Nanobody replacements against the ribonuclease VapC

The target is ribonuclease VapC from Actinomycetes, possibly one domain of it: MSSALLDTSALINAVDADAVEELPFDRLFISSLSYAELRLGLVTARDVRTLRQRSRRIESIERSFGRGLPFDDACALEYEQLVQLSVDHGLSARSHTVDRMIAAVAVAHEIPLVTSNGSDVRGLESVLDIVVL
The starting binder is a nanobody, numbered sequentially along its chain: QVQLVESGGGLVQAGGSLRLSCAASGFTFSIYSAAWYRQAPGKEREWVAAINIDTGRTRYADSVKGRFTISRDNAKNTVYLQMNSLKPEDTAVYYCNVLVLDGRKGARKYWGQGTQVTVSA

Backbone model:
Amino acid sequence: MSSALLDTSALINAVDADAVEELPFDRLFISSLSYAELRLGLVTARDVRTLRQRSRRIESIERSFGRGLPFDDACALEYEQLVQLSVDHGLSARSHTVDRMIAAVAVAHEIPLVTSNGSDVRGLESVLDIVVL
Amino acid sequence: QVQLVESGGGLVQAGGSLRLSCAASGFTFSIYSAAWYRQAPGKEREWVAAINIDTGRTRYADSVKGRFTISRDNAKNTVYLQMNSLKPEDTAVYYCNVLVLDGRKGARKYWGQGTQVTVSA
Repeated sequence: MSSALLDTSALINAVDADAVEELPFDRLFISSLSYAELRLGLVTARDVRTLRQRSRRIESIERSFGRGLPFDDACALEYEQLVQLSVDHGLSARSHTVDRMIAAVAVAHEIPLVTSNGSDVRGLESVLDIVVL
Repeated sequence: QVQLVESGGGLVQAGGSLRLSCAASGFTFSIYSAAWYRQAPGKEREWVAAINIDTGRTRYADSVKGRFTISRDNAKNTVYLQMNSLKPEDTAVYYCNVLVLDGRKGARKYWGQGTQVTVSA
């Protein structure tokens, strides 16, 4: 049985397109950090139409995925490794923080990460299977 | 106990029609979407069509657009695939699946056993 974790970019793209069924995995997870990012979008919405759209997206995701995988102590340990790899590839230790935390959740659960933006996770391929949509 | 049963497959002449059914039982009311896939001999399984159970929105692979229609009957927990204008290239085993919320375990696909569709020239 194949499993994967969607990062926030892949999650939004798949849900907005009604394309979650097309993903080639038998079990799909998201992170609680993705819910945090989605809920930030409610605070930053510029108008009522955008707020309504973003709220409906969160409701749809909750019906599809339920609770996100938590960022726990095991994830924090893996996060250190991923930041070190990023620094070893010449990237800033302080950039892409949430993306790297979500990647740490995938590493801790030993499942691939699905993303719409492979450049954000460049350098992590030695410890993480990355599937770019 | 979760169970999906496909039916409606068979042998049909090119240009003909078939209607596949997928009856679901043992599920709670957490089904998010249903889909049909197919696998021809020597080929990888491919997605054919999907339907969002709540909204009824549908999606189709380009190869079947305009010829196939996915639909649902929520009262019967059944999903259908109406296949019109069938071609020999449509010959495959057709599988249904459903995507469900599996409690604390994320979204999970459940698969049927498949039904054979054979389209003769």

Every structure and every effect on binding described here was computed by scoring interfaces from a structure prediction model; nothing was measured in the laboratory.

Round one made two replacements in the starting design, the first parent: Ala35 to Lys in CDR1 and Leu101 to Asp in CDR3. Ala35 rested against the target's Glu21, while Leu101 lay against the target's Ser64, Phe65 and Gly66. After Ala35 to Lys with Leu101 to Asp, the binder was predicted to hold on to the target far more loosely than the parent did, so the parent stayed. The model settled on no reliable placement, leaving no new contacts to read. Asp is a poor substitute for Leu beside Phe65, which may have contributed, but the two changes cannot be separated.

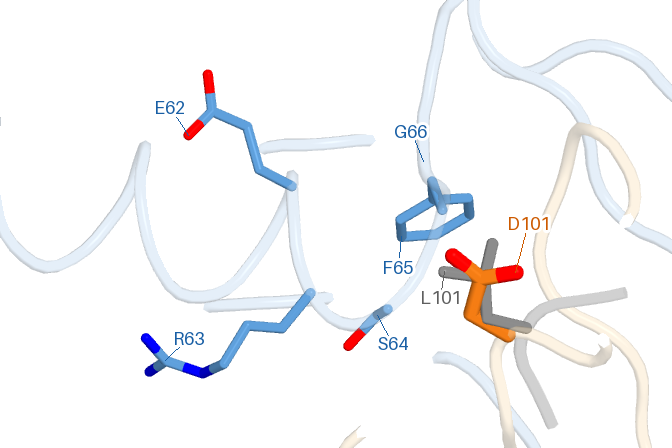
Leu101 to Asp, with the old side chain in gray, the new one in orange and target residues Glu62, Arg63, Ser64, Phe65 and Gly66 in blue. Here and below, any dashes link polar atoms that lie close in one sampled model; the discussion ignores those that don't recur across predictions.

Round two combined Asn52 to Asp in CDR2 with Val98 to Ala and Asp102 to Arg in CDR3. Asn52 hydrogen-bonded to the target's Asp18, Val98 made only slight contact with the target's Glu21, and Asp102 formed a salt bridge with the target's Arg27. Against the target, the triple replacement was predicted to perform far worse than the parent, which was kept. Again the model gave no dependable pose. Two of the changes set like charges facing each other, Asp52 near Asp18 and Arg102 near Arg27, a plausible but unseparated cause.

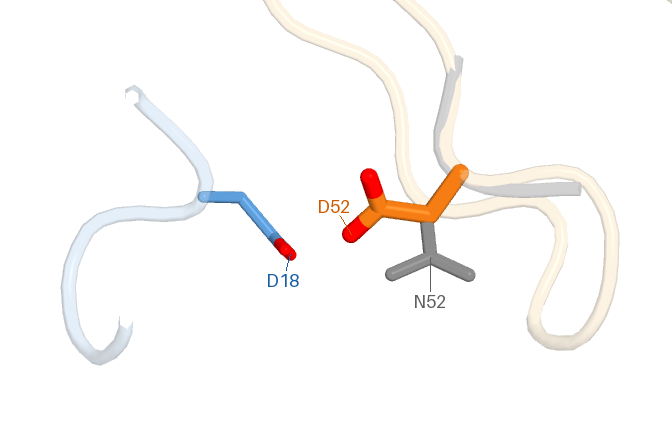
Asn52 to Asp near target residue Asp18, with the variant laid onto the earlier design's pose.

Round three changed Ala107 to Pro in CDR3. Ala107 shared a backbone-to-backbone hydrogen bond with the target's Leu28 and packed against the target's Phe65. The interaction between the target and the Pro107 variant was predicted to suffer badly, and the parent stayed. Pro107 kept the backbone bond and touched Leu28, Ser64 and Phe65. Elsewhere, Tyr32 gained a hydrogen bond to Asp18 and Leu99 packed on Glu21, but Arg59 lost its packing on Asp18 and Leu101 its contacts with Phe65 and Gly66. Proline's rigidity may have disturbed the loop, though the local contacts alone do not explain so large a drop.

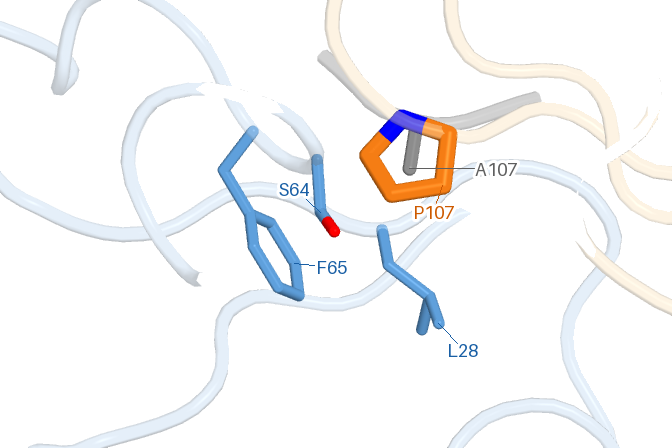
Ala107 to Pro, with target residues Leu28, Ser64 and Phe65.

Round four changed Tyr32 to Trp in CDR1, where Tyr32 packed against the target's Ser64. The predicted outcome for Tyr32 to Trp, with the parent as the point of comparison, was a gain, and the Trp32 design became the new parent. The listed contact was the same, packing on Ser64. Trp's larger aromatic surface may fit better here, but the contacts do not show why.

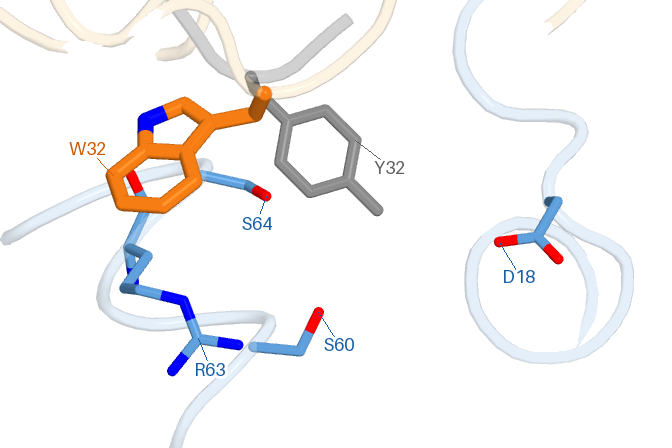
Tyr32 to Trp, with target residues Asp18, Ser60, Arg63 and Ser64.

Round five paired Trp32 to Leu with Gly106 to Trp in CDR3. Trp32 packed on Ser64; Gly106 shared a backbone-to-backbone hydrogen bond with Phe65. After both replacements, the binder was predicted to hold on to the target more loosely than the parent did, and the parent stayed. Leu32 touched Arg63 and Ser64, while Trp106 kept its backbone bond and added packing on the target's Arg27 and Phe29. Asn52 also packed on Asp18, but Lys105 lost its contact with the target's Arg67. Losing the aromatic ring at 32 or adding bulk at 106 could be responsible; extra contacts did not bring a better prediction.

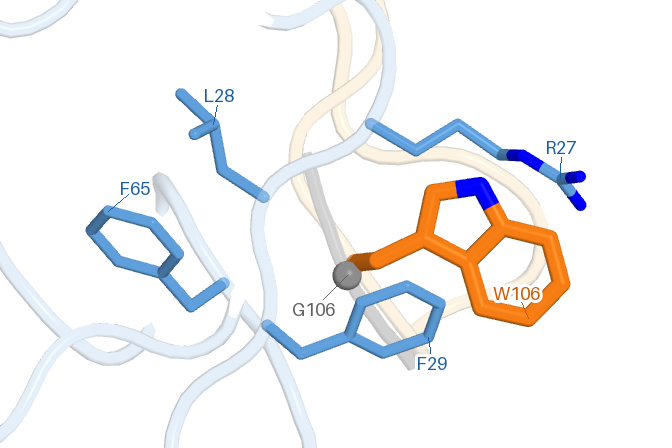
Gly106 to Trp, with target residues Arg27, Leu28, Phe29 and Phe65.

Round six introduced two lysines: Ser33 to Lys in CDR1 and Arg59 to Lys in CDR2. Ser33 only grazed Glu21. Arg59 hydrogen-bonded through its side chain to the backbone of the target's Ala17, packed on Asp18 and formed a salt bridge with the target's Glu22. Against the target, the Lys33 and Lys59 form was predicted to perform far worse than the parent, which was retained. Lys33 gained salt bridges with Asp18 and Glu21 and a hydrogen bond to Asp18's backbone. Lys59 kept its bonds to Ala17 and Glu22 but not the packing on Asp18. Arg108 and Lys109 each gained a contact, but Ala35 and Trp47 lost their packing on Glu21 and Glu22, and Arg104 its backbone bond with Arg67. The larger residue at 33 may have displaced its neighbours, outweighing the new charge pairs.

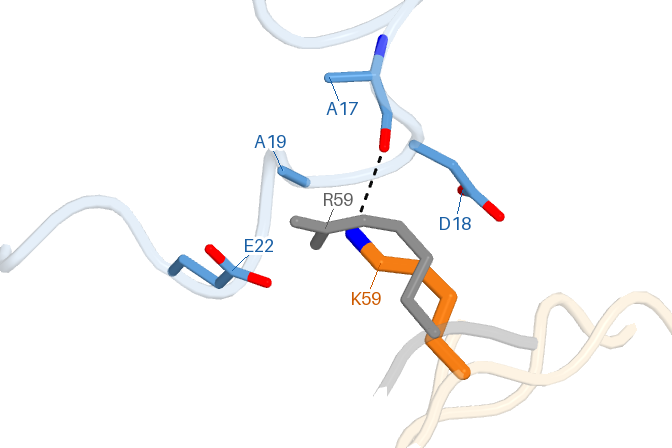
Arg59 to Lys, with target residues Ala17, Asp18, Ala19 and Glu22.

Round seven changed Arg59 to Leu and Lys109 to His in CDR3. Arg59 made the contacts just described. Lys109 hydrogen-bonded through its side chain to the backbones of Glu21 and the target's Leu23, packed on Glu21, Phe25 and Asp26, and shared a backbone-to-backbone bond with Asp26. The interaction between the target and the Leu59 and His109 variant was predicted to suffer heavily, so the parent stayed. No trustworthy pose emerged. Leu cannot pair with Glu22's charge, a likely handicap, though His109's share is unknown.

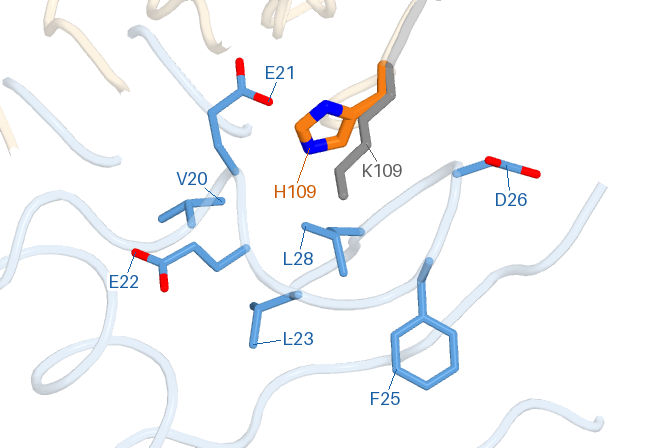
Lys109 to His, with the variant laid onto the earlier design's pose and target residues Val20, Glu21, Glu22, Leu23, Phe25, Asp26 and Leu28.

Round eight changed Arg104 to Val in CDR3. Arg104 shared a backbone-to-backbone hydrogen bond with Arg67, while its side chain lay near that residue's like charge. The predicted outcome for Arg104 to Val, set against the parent, was a wash, and the parent was unchanged. Val104 kept the backbone bond, and Arg108 gained packing on Arg27. Since the main contact here runs through the backbone, the side chain may matter little.

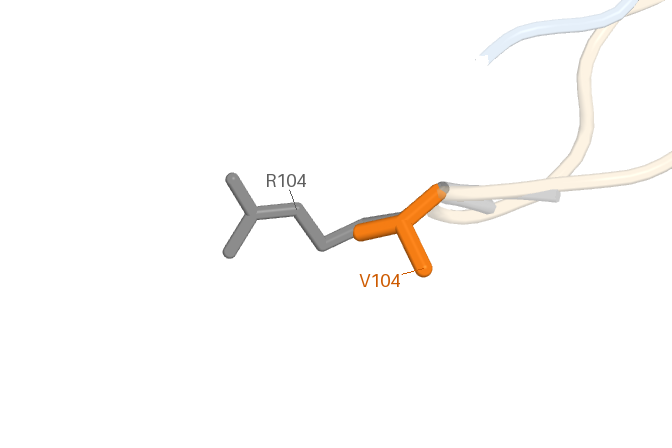
Arg104 to Val, with no target residue close enough to be drawn.

Round nine changed Arg108 to Gly in CDR3, where Arg108 sat close to the like-charged Arg27. After Arg108 to Gly, the binder was predicted to hold on to the target far more loosely than the parent did, and the parent stayed. Gly108 made only faint contact with Asp26 and Arg27. Asn52 gained packing on Asp18 and Lys105 a backbone hydrogen bond to Arg27, but Arg59 lost its packing on Asp18, and Arg104 and Lys105 lost their contacts with Arg67. Glycine's missing side chain and added flexibility may have unsettled the loop, outweighing any relief from like charges.

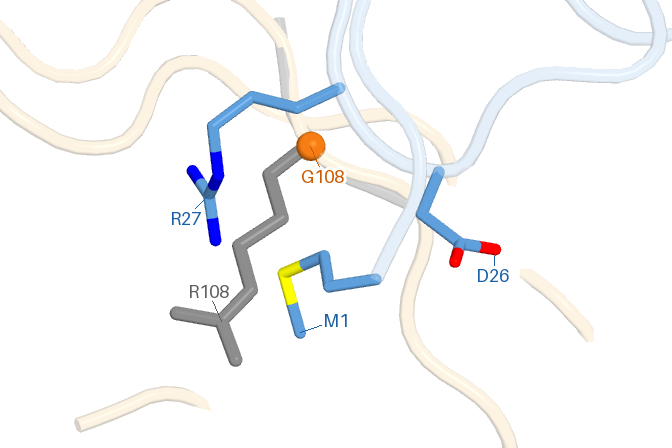
Arg108 to Gly, with target residues Met1, Asp26 and Arg27.

Round ten changed Trp32 back to Tyr and Asp102 to Glu. Trp32 packed on Ser64, and in this parent Asp102 made only marginal contact with Arg27. Against the target, the Tyr32 and Glu102 form was predicted to perform far worse than the parent, which was kept. Tyr32 touched the target's Val20 and Ser64, and Glu102 formed a salt bridge with Arg27. Arg104, Lys105 and Arg108 gained contacts, but Leu101 lost Gly66, Arg104 its backbone bond with Arg67, and Lys105 its packing there. The result agrees with round four's preference for Trp32, though Glu102 may also have contributed.

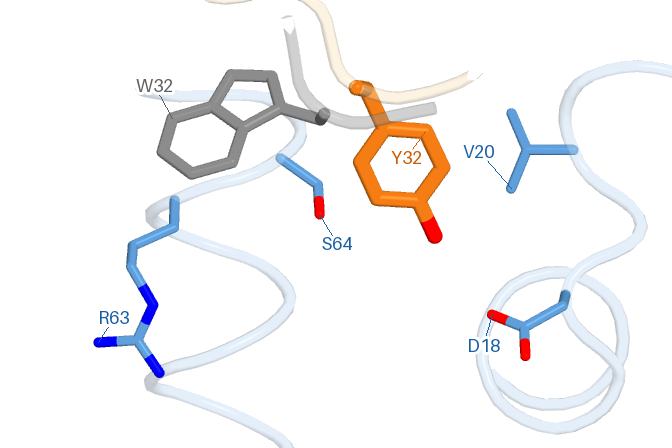
Trp32 to Tyr, with target residues Asp18, Val20, Arg63 and Ser64.

Round eleven changed Arg57 to Phe in CDR2 and Arg104 to Glu. Arg57 formed a salt bridge with Asp18; Arg104 shared its backbone bond with Arg67 near a like charge. The interaction between the target and the Phe57 and Glu104 variant was predicted to be essentially unaffected, so the parent stayed. Phe57 packed on Asp18, while Glu104 kept the backbone bond and added packing and a salt bridge with Arg67. Asn52 and Arg108 gained packing, and Asp54 lost its salt bridge with Arg63. The new charge pair at 104 may have offset the one lost at 57.

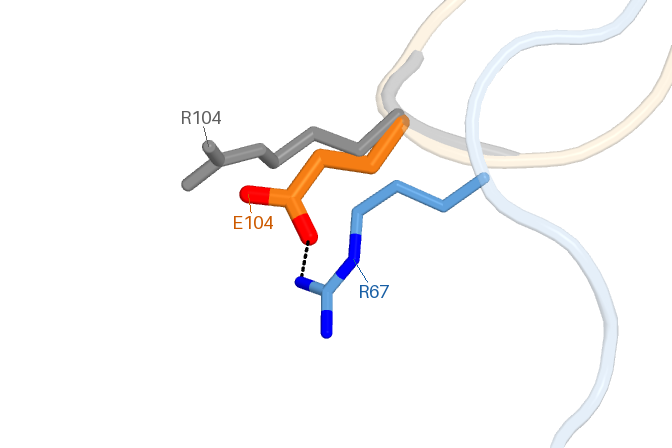
Arg104 to Glu, with target residue Arg67.

Round twelve changed Asp102 to Glu and Lys105 to Arg. Asp102 barely met Arg27, and Lys105 packed on Arg67. The predicted outcome for this pair, compared with the parent, was a loss, and the parent stayed. Glu102 gained a salt bridge with Arg27, Arg105 a backbone hydrogen bond to Arg27, and Arg108 packing there. Backbone bonds from Arg104 to Arg67 and from Gly106 to Phe65 disappeared. Glu's extra length may have shifted the loop, but the pair leaves this open.

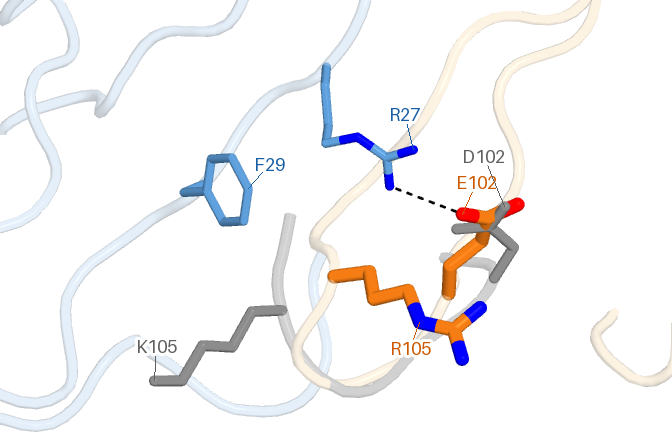
Lys105 to Arg and Asp102 to Glu, with the old binder laid onto the new pose and target residues Arg27 and Phe29.

Round thirteen joined Phe29 to Tyr in CDR1 with Arg104 to Val. Phe29 had no lasting target contact; Arg104 was as in round eight. After both replacements, the binder was predicted to hold on to the target more tightly than the parent did, and this design became the new parent. Tyr29 still made no steady contact, and Val104 kept the backbone bond with Arg67. Trp32 now packed on Phe65 and Arg108 on Arg27. Val104 alone had made little difference, so Tyr29 or the combination may matter, but the contacts do not settle it.

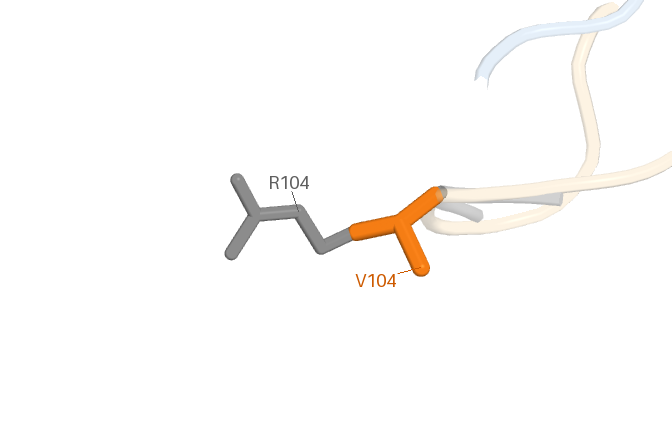
Arg104 to Val in the round thirteen design, with no target residue close enough to be drawn.

Round fourteen made three replacements: Ile31 to Pro and Ser33 to Gln in CDR1, and Lys105 to Arg in CDR3. Ile31 had no steady contact, Ser33 packed on Glu21, and Lys105 made a backbone hydrogen bond to Arg27 while packing on Arg67 and Leu69. Against the target, the triple form was predicted to perform better than the parent and replaced it. Gln33's side chain hydrogen-bonded to the backbones of Asp18, Val20 and Glu21. Pro31 touched nothing steadily, and Arg105 kept all but Leu69. Tyr37 and Asn97 gained contacts with Glu21, while Arg59 lost packing on Asp18. Gln's longer, polar, uncharged side chain may suit this spot, though the three changes were not separated.

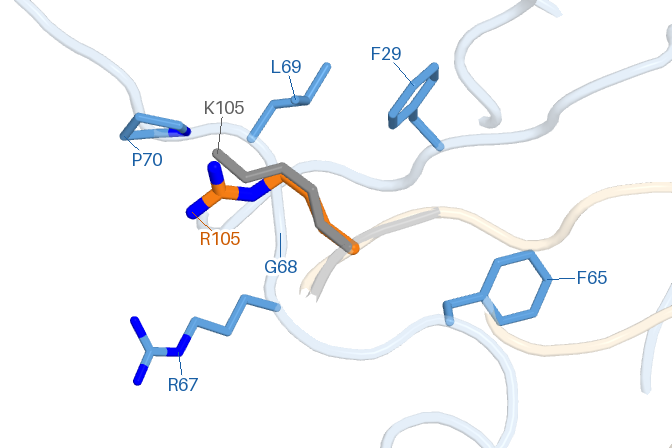
Lys105 to Arg, with target residues Phe29, Phe65, Arg67, Gly68, Leu69 and Pro70.

Round fifteen changed Gly106 to His, at the position sharing a backbone bond with Phe65. The interaction between the target and the His106 variant was predicted to suffer, and the parent stayed. His106 kept that bond and packed on Arg27 and Phe29, and Gln33 gained packing on Asp18. However, Trp32 lost a hydrogen bond to Ser64's backbone, Asp102 its salt bridge with Arg27, and Val104 its packing on Arg67. Added bulk at 106 may have pushed these neighbours out of place.

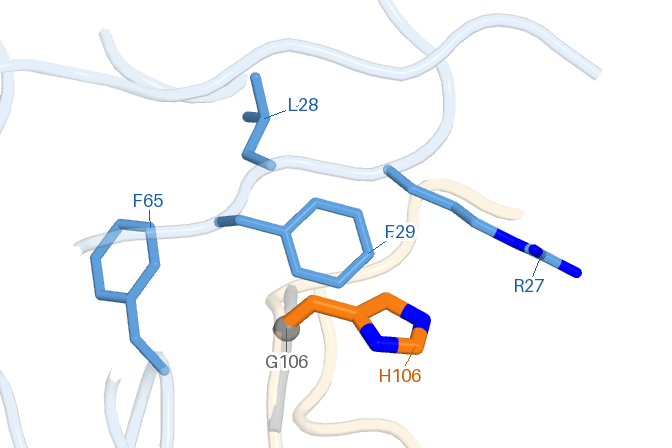
Gly106 to His, with target residues Arg27, Leu28, Phe29 and Phe65.

Round sixteen changed Asn97 to Tyr in CDR3, where Asn97 hydrogen-bonded to Glu21. The predicted outcome for Asn97 to Tyr, relative to the parent, was a large loss, and the parent stayed. Tyr97 made more contact with Glu21, including a hydrogen bond to its backbone, and Arg59, Asp102 and Arg105 gained contacts. Yet Tyr37, Trp47 and Leu101 lost packing on Glu21, Glu22 and Ser64 respectively. Tyr's size may have crowded this region.

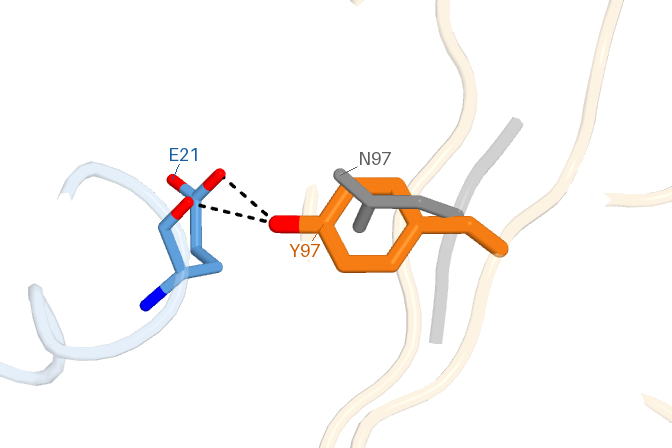
Asn97 to Tyr, with target residue Glu21.

The overall best was the round fourteen design, predicted to be far better than the start: QVQLVESGGGLVQAGGSLRLSCAASGFTYSPWQAAWYRQAPGKEREWVAAINIDTGRTRYADSVKGRFTISRDNAKNTVYLQMNSLKPEDTAVYYCNVLVLDGVRGARKYWGQGTQVTVSA

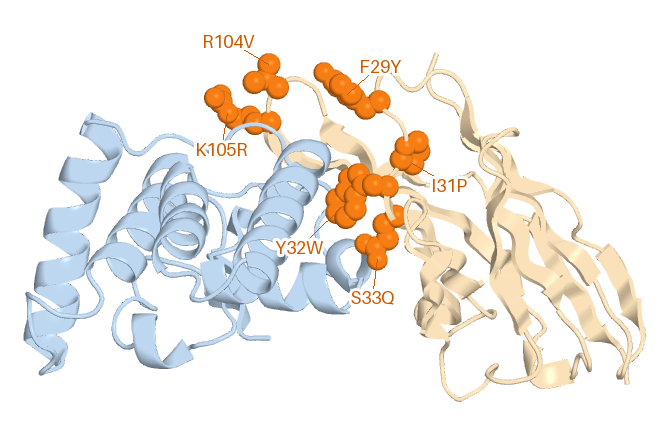
The whole final complex, with the target in pale blue, the binder in pale orange and the side chains that differ from the start as orange spheres.

For this target, the predictions favor a binder that answers the acidic stretch of Asp18, Glu21 and Glu22 with polar or positive side chains of the right size. Arg59 and Lys109 are best kept, though their replacements were tested only in company. Asn97 should stay compact, since Tyr alone was much worse. Gln33 looks promising within its triple, whereas Lys33 came with a large loss in a pair. Arg57 seems less critical, as Phe was tolerated alongside Glu104.

Near Ser64 and Phe65, Trp32 is favored over Tyr, and Leu101 supplies nonpolar contact. In CDR3, backbone bonds to Arg27, Leu28, Phe65 and Arg67 carry much of the interface, so the loop's shape deserves protection: keep Gly106 small, avoid Pro at 107 and keep Arg at 108. Asp102 suits Arg27; Glu there appeared only in weaker pairs, despite forming the salt bridge. Position 104 is more forgiving, and Arg105 had mixed results in combinations. Above all, avoid bulk or misplaced charge bought for one extra contact, because the predictions often paired such gains with losses nearby.